# Shaping a minibinder against an N-acetyltransferase

A lone tryptophan stands out in this site on an N-acetyltransferase from Pseudomonadaceae. It sits on a strand, in a surface that mixes nonpolar side chains with several arginines.

Target sequence: MRTPAQASLWVARAPQIIAGLCLSPVEGGCWLTGLLVAGTHRRAGIASALLSRAAESVDGNLWLFCHPNLEGFYARRGFAPCMQLPGPLADRYRRYSRHKPLVALVRAPAPR

Starting minibinder, 65 residues: MISYEEFLNSLDKKTRDRFLKAKKEEKDSPGFEDFYQALLLYYISKEERKELVKFYLDNIHENKI

Structure prediction before any mutation:
């Protein structure tokens, strides 16, 4: 799937939709949001598979915010703590983290 | 691509009411705004759109993977 200038939606099915995530373009890459797996399908590797497929489509950095409890999950998938967010993401991170714990993570582009 | 009004009108009343309530709540997850904007823009059928909205609303208030 091509990554247009606008957000893209990624889903997994079996046969209904059982997982989803959203990629939104930002300067330098994409911001990943909304990774969700239906309760009946959790812990079966679906989130990892969907993330891997979506990340292959990204031509730059892939940023996300997550609860600290999920940092290990993303670290095993090539994400690291983000030292410097693009301005719009930095503004969103400050707004969202005001009321709950969030960490910002980034994954560098895959080599060709 | 559809307008926001077309998007709302494509949902049944029960689903639309749930969506509007979720949109108003200040405790929405960080991805909610980007999710529905993607639904306006991407190539999906009316049936698939309704399915995605229900999936998201059923799962948005929990930190789950």
């Amino acid at each position: 799937m091509r990554t247009p200038a606008q957000a893209s939606l990624w889903v997994a099915r079996a046969p209904q939709i059982i997982a989803g995530l959203c990629l939104s373009p930002v300067e330098g890459g994409c911001w990943l949001t909304g990774l969700l797996v239906a309760g009946t399908h959790r812990r079966a590797g679906i989130a990892s598979a969907l993330l891997s497929r979506a990340a292959e489509s990204v031509d730059g950095n892939l940023w996300l915010f997550c609860h600290p409890n999920l940092e290990g999950f993303y670290a095993r998938r090539g994400f690291a703590p983000c030292m410097q967010l693009p301005g719009p993401l930095a503004d969103r991170y400050r707004r969202y983290s005001r009321h709950k714990p969030l960490v910002a993570l980034v994954r560098a582009p895959a080599p060709r | 691509m559809i307008s926001y009004e077309e998007f709302l009108n494509s949902l049944d009343k029960k689903t639309r009411d749930r969506f509007l309530k979720a949109k108003k709540e200040e405790k929405d997850s960080p991805g909610f705004e980007d999710f529905y904007q993607a639904l306006l823009l991407y190539y999906i059928s009316k049936e698939e759109r309704k399915e995605l909205v229900k999936f998201y609303l059923d799962n948005i208030h929990e930190n789950k993977i």

None of these binders has been made or tested; structures and binding effects alike are predictions. Each design is compared with the parent sequence, the best so far. Swapped residues belong to the binder, and the residues they touch belong to the target.

## 1. Leu52Val

Leu52 lies in helix 4, with no assignable contacts because the starting binder has no reliable placement. Computed binding is about level, and the parent sequence stays. With the smaller valine, the placement remains uncertain.

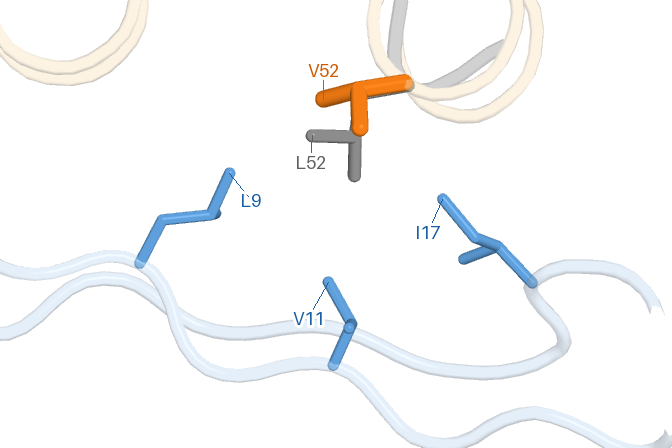
Leu52Val, old side chain gray and new orange, with target Leu9, Val11 and Ile17 in blue. Here and below, any dashes link polar atoms that lie close in one sampled model; the text follows the consensus of the predictions, so the two can differ.

## 2. Leu39Met/Glu48Ser/Glu62Tyr

These swaps fall in helix 3, helix 4 and a loop, again without known partners. The prediction hardly moves, and they are dropped. No dependable binding mode emerges to interpret.

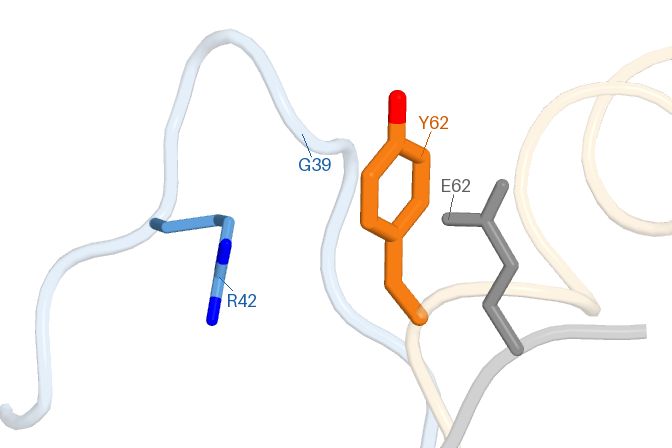
Glu62Tyr with target Gly39 and Arg42.

## 3. Ile65Phe

Ile65, the binder's last residue, sits in a loop with no established contacts. The design comes out ahead in the prediction and becomes the parent sequence. The binder now has a defined position: its Phe65 nestles among Leu35, Ala47, Leu70, Phe73 and Tyr74 and makes a backbone-to-backbone hydrogen bond with Arg43. The ring probably suits this nonpolar, partly aromatic pocket better than branched isoleucine.

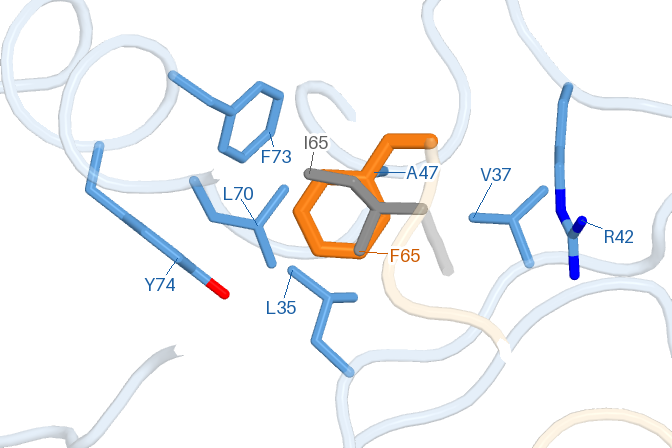
Ile65Phe with target Leu35, Ala47, Leu70, Phe73 and Tyr74.

## 4. Glu51Phe/Ile60Asp/Phe65Glu

Glu51 in helix 4 forms a salt bridge with Arg13 and contacts Ile17, loop residue Ile60 grazes Leu36, and Phe65 fills the pocket. Computed binding goes down sharply, and the swaps are discarded. The placement becomes uncertain, plausibly because a salt bridge disappears and a carboxylate is costly to bury.

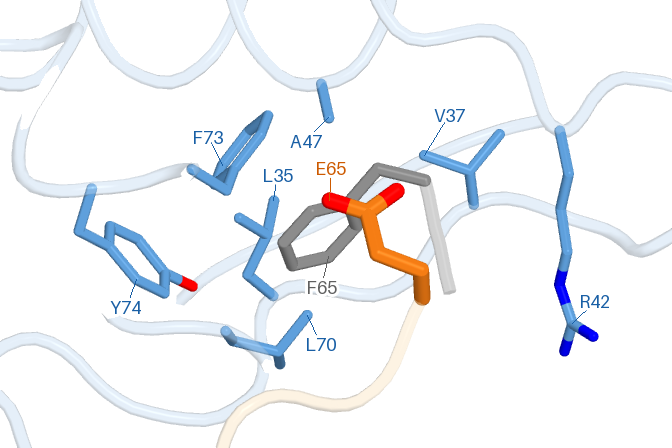
Phe65Glu with target Leu35, Leu70, Phe73 and Tyr74.

## 5. Phe55Met/Tyr56Lys/Phe65Tyr

In helix 4, Phe55 covers Ile17, Ile18, Ala19, Leu36 and Ala38, and Tyr56 rests on Leu36; Phe65 occupies the pocket. This design comes out behind in the prediction and is dropped. It has no reliable placement. Either the lost helix rings or the added hydroxyl could be responsible.

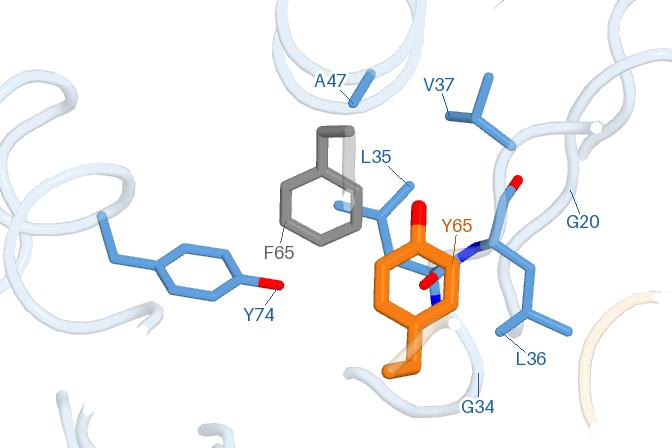
Phe65Tyr, laid onto the earlier design's pose, with target Leu35, Ala47 and Tyr74.

## 6. Asp34Asn/Tyr42Asn/Lys54Glu

Asp34 in helix 3 touches Trp31 and pairs with Arg92. Loop residue Tyr42 lies against Ser8 and Leu9, hydrogen-bonding to the backbone of Ala7 and Leu9. Lys54 in helix 4 has no steady partner. Computed binding goes up, and all three swaps are kept.

Asn34 stays on Trp31 and trades the salt bridge for a hydrogen bond to Thr33. Asn42 retains only the Ala7 bond, and Glu54 remains free. A neutral amide may suit these strand residues, though its contribution is not isolated.

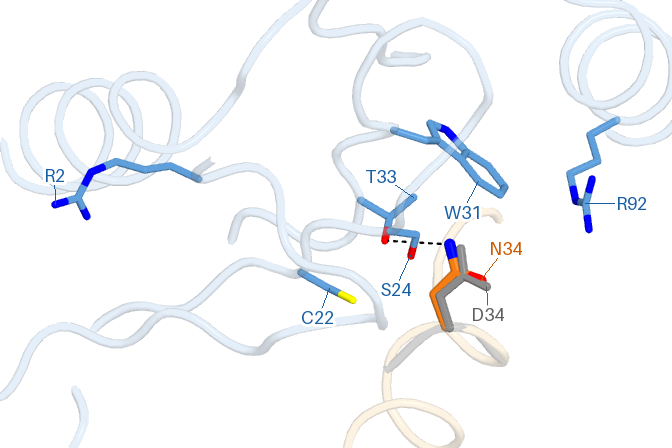
Asp34Asn with target Trp31, Thr33 and Arg92.

## 7. Glu62Gln

Loop residue Glu62 lies against Arg42 and forms a salt bridge with it. The prediction is essentially unchanged, so the parent sequence stays. Gln62 still touches Arg42, now through a hydrogen bond, and adds contact with Leu36 and a bond to the Val37 backbone. These may offset the lost charge pairing.

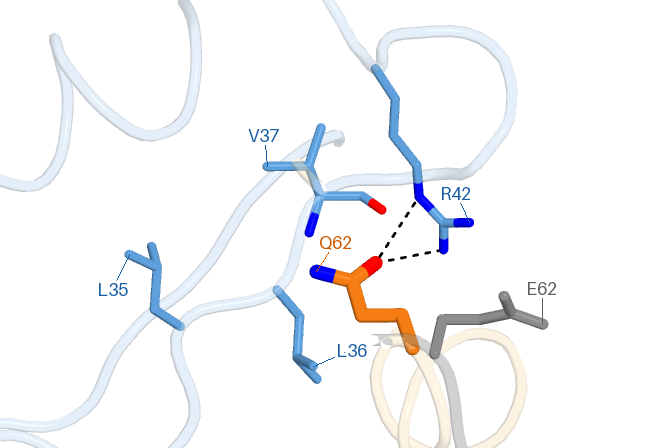
Glu62Gln with target Leu36, Val37 and Arg42.

## 8. Glu33Gln/Gln37Lys/Leu41Glu

Of these helix 3 residues, only Leu41 steadily touches the target, at Gln6. The trio comes out ahead in the prediction and is carried forward. Glu41 hydrogen-bonds to Gln6 through its own backbone, while Gln33 and Lys37 have no lasting partners. Binder Glu51 and Asn59 lose hydrogen bonds, so the contacts do not readily explain the gain.

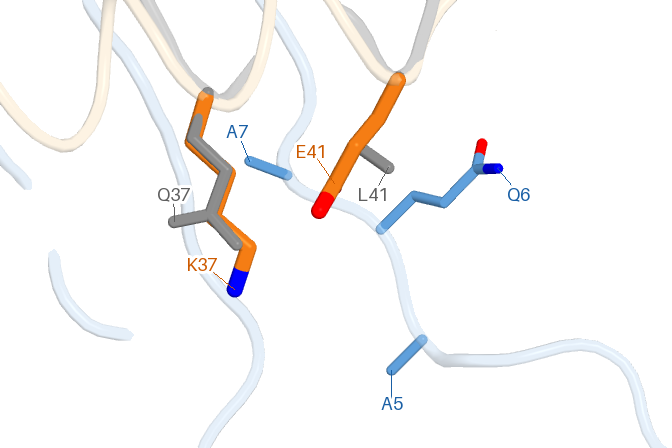
Leu41Glu and Gln37Lys with target Ala5, Gln6 and Ala7.

## 9. Pro30Tyr/Gly31Ser/Glu62Gln

In helix 3, Pro30 touches Trp31 and Tyr96, and Gly31 skims Thr33 and Gly34; Glu62 pairs with Arg42. Computed binding goes up, making this the parent sequence.

Tyr30 keeps proline's partners and also reaches Thr33 and the target's own Phe65. Ser31 remains marginal, Gln62 repeats its contacts from design 7, and binder Phe35 gains Leu9. Since Glu62Gln alone was neutral, the broader aromatic packing is a likely, but unproven, contributor.

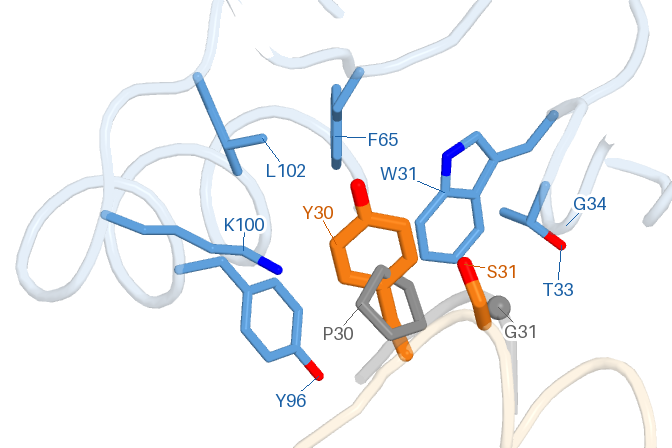
Pro30Tyr and Gly31Ser with target Trp31, Thr33, Phe65 and Tyr96.

## 10. Glu48Asn/Asn63Asp/Phe65Val

Glu48 forms a salt bridge with Arg13, loop residue Asn63 brushes His67 and Leu70, and binder Phe65 fills the pocket. The prediction puts this design behind, and it is set aside. Asn48 hydrogen-bonds to Arg13, Asp63 has no steady contact, and Val65 merely grazes Arg43. The vacated pocket and lost charge pair may both matter.

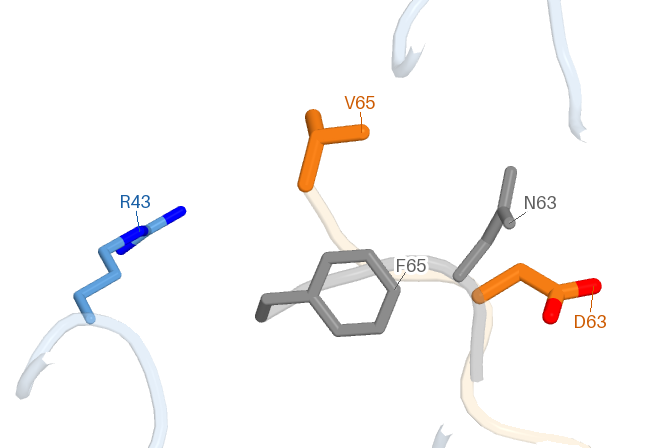
Phe65Val and Asn63Asp with target Arg43, the old binder laid onto the new pose.

## 11. Asp28Gln/Glu41Arg/Tyr56Trp

Loop residue Asp28 pairs with Arg95, Glu41 hydrogen-bonds to Gln6 and Ala7, and Tyr56 rests on Leu36. Computed binding goes down, leaving the parent sequence in place. Trp56 spreads across Gly20, Leu21, Gly34 and Leu36, but Gln28 loses the salt bridge and Arg41 the Ala7 bond. The wider packing apparently fails to compensate.

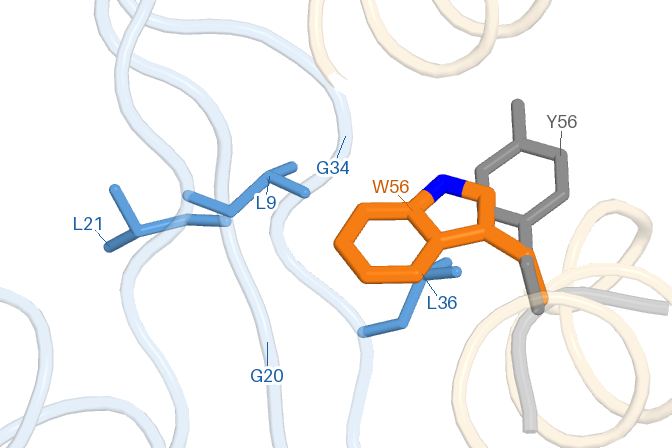
Tyr56Trp with target Gly20, Leu21, Gly34 and Leu36.

## 12. Glu51Met/Gln62Met/Phe65Glu

Glu51 pairs with Arg13, Gln62 hydrogen-bonds to Val37 and Arg42, and binder Phe65 sits in the pocket. The design comes out far behind in the prediction and is dropped. Met51 touches Ile17, Met62 makes only glancing contacts, and Glu65 leaves the pocket to pair with Lys100. That salt bridge seems a poor exchange for the combined losses.

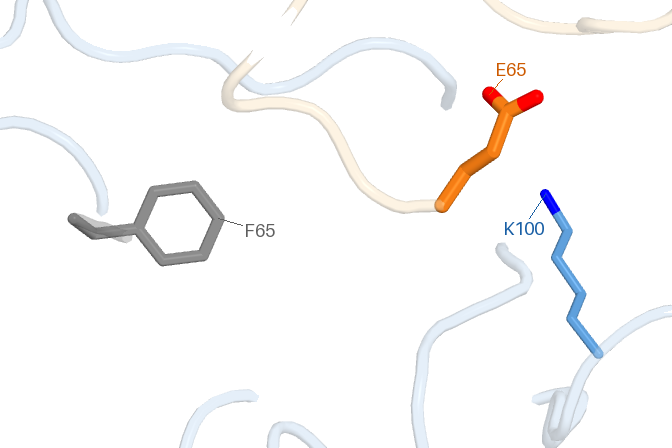
Phe65Glu with target Lys100, the old binder laid onto the new pose.

## 13. Leu39Ile/Phe55Asn/Asn59His

Leu39 touches Leu9, Phe55 covers the patch around Ile17, and Asn59 in helix 4 meets Leu36. Computed binding goes down steeply, and nothing is kept. The binder has no dependable placement. A small polar amide at position 55 is probably ill-suited to that nonpolar patch, although the other swaps may contribute.

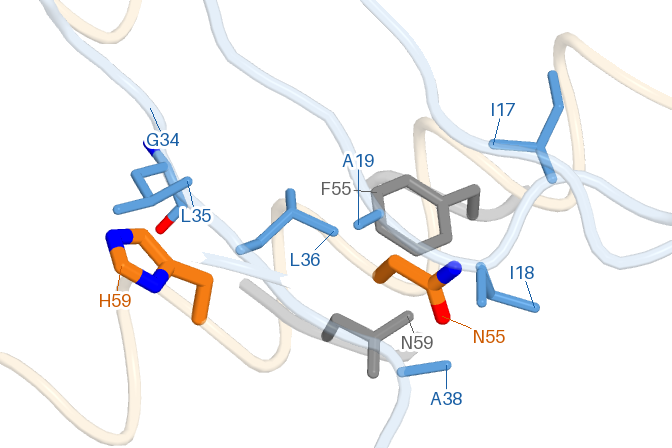
Phe55Asn and Asn59His with target Ile17, Ile18, Ala19, Leu36 and Ala38.

## 14. Asn34Leu/Phe35Ile/Ile60Glu

Asn34 hydrogen-bonds to Thr33, its helix neighbor Phe35 leans on Leu9, and Ile60 grazes Leu36. In the prediction this design falls well behind, so it is discarded. Leu34 contacts Trp31 and Thr33 without the bond, Ile35 loses Leu9, and Glu60 remains peripheral. Binder Gln62 also loses Arg42, suggesting a cost spread across the interface.

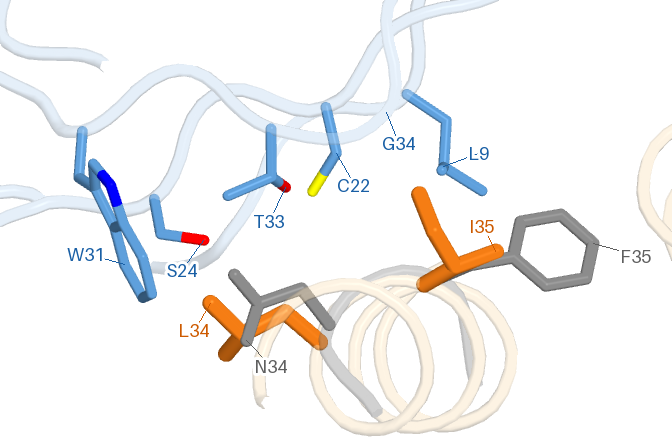
Asn34Leu and Phe35Ile with target Leu9, Trp31 and Thr33.

## 15. Glu48Arg/Phe55Leu/Tyr56Arg

Glu48 pairs with Arg13, while Phe55 and Tyr56 share the surface around Leu36. Computed binding goes down by a wide margin, and the parent sequence stays. No trustworthy placement remains. Repulsion from target Arg13 and reduced aromatic coverage are both plausible causes.

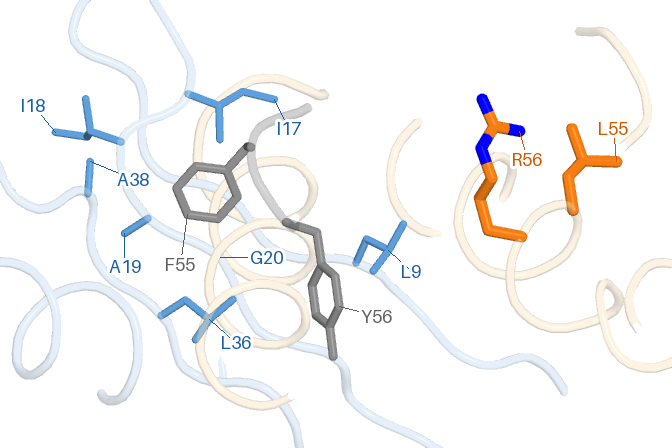
Phe55Leu and Tyr56Arg, laid onto the earlier design's pose, with target Ile17, Ala19 and Leu36.

## 16. Leu39Ile/Leu52Met/Phe65Ser

Leu39 touches Leu9, Leu52 touches Ile17, and binder Phe65 fills the pocket. The prediction is roughly a tie, and the swaps are not adopted. Ile39 and Met52 both contact Leu9. Ser65 hydrogen-bonds to the backbone of Gly34 and Leu35, while binder Asn63 gains contacts from Gly34 to Leu36. This rearranged tail may compensate for the missing ring.

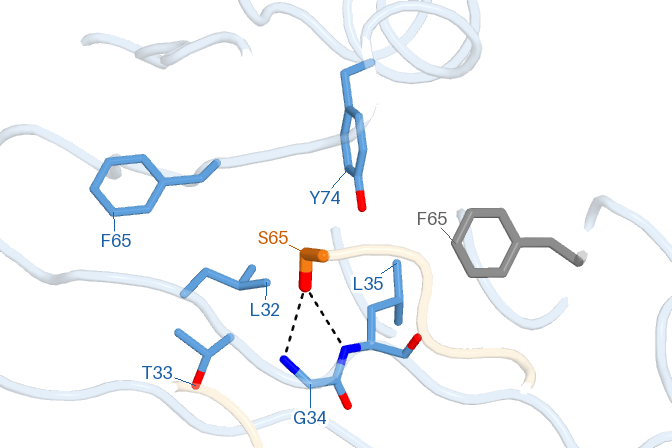
Phe65Ser with target Gly34 and Leu35, the old binder laid onto the new pose.

## 17. Leu39Phe/Glu41Asp/Leu52Val

Leu39 rests on Leu9, Glu41 bonds to Gln6 and Ala7, and Leu52 meets Ile17. This design comes out far behind in the prediction and is not kept. Val52 touches Leu9 and Ile17, but Asp41 loses Ala7, Phe39 scarcely reaches Leu9, and binder Phe35 and Ala38 lose Leu9 too. The bulkier ring or shorter acid may unseat helix 3.

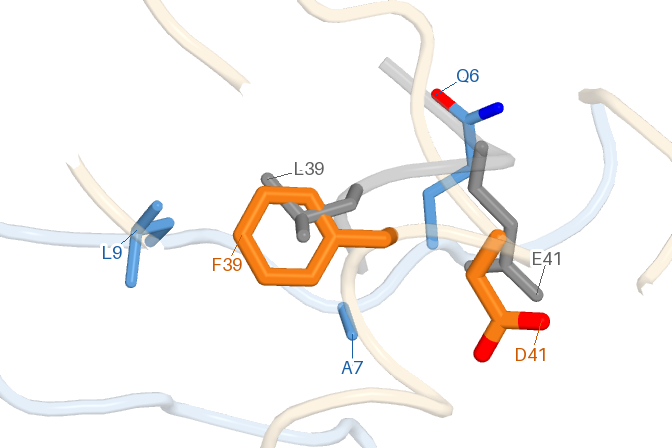
Glu41Asp and Leu39Phe with target Gln6, Ala7 and Leu9.

## What the target asks of a binder

Design 9 is the best overall, far ahead of the start in predicted binding. It combines the swaps of designs 3, 6, 8 and 9 in a confidently modelled interface.

Final sequence: MISYEEFLNSLDKKTRDRFLKAKKEEKDSYSFQNFYKALLENYISKEERKELVEFYLDNIHQNKF

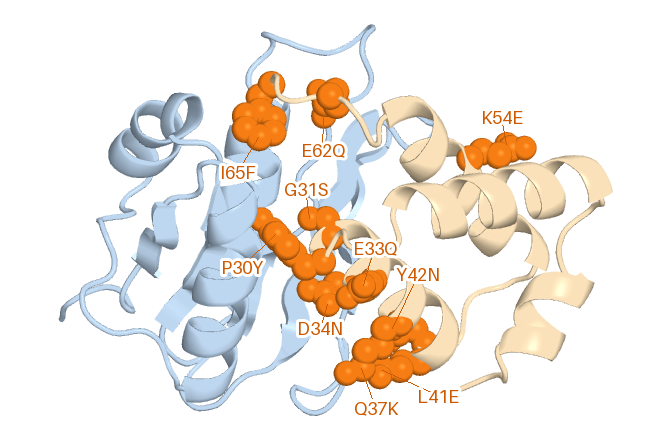
The final complex, target pale blue and binder pale orange, with side chains that differ from the start as orange spheres.

The predictions favor aromatic binder residues on three surfaces: Tyr30 beside target Trp31, Phe55 and Tyr56 around target Leu36, and Phe65 in the pocket lined by target Phe73 and Tyr74. Only the last is supported by a single swap, and even there a serine-containing design with a rearranged tail draws level. Binder Phe35, Ala38 and Leu39 supply nonpolar cover for target Leu9.

Around these patches, the favored binder places acids at 28, 48 and 51 opposite target arginines, and hydrogen-bonding residues at 34, 41, 42 and 62. Judging from combined swaps, the predictions disfavor glutamate at binder position 65, loss of the ring at 55, removal of those acids, and changes that loosen helix 3 from target Leu9.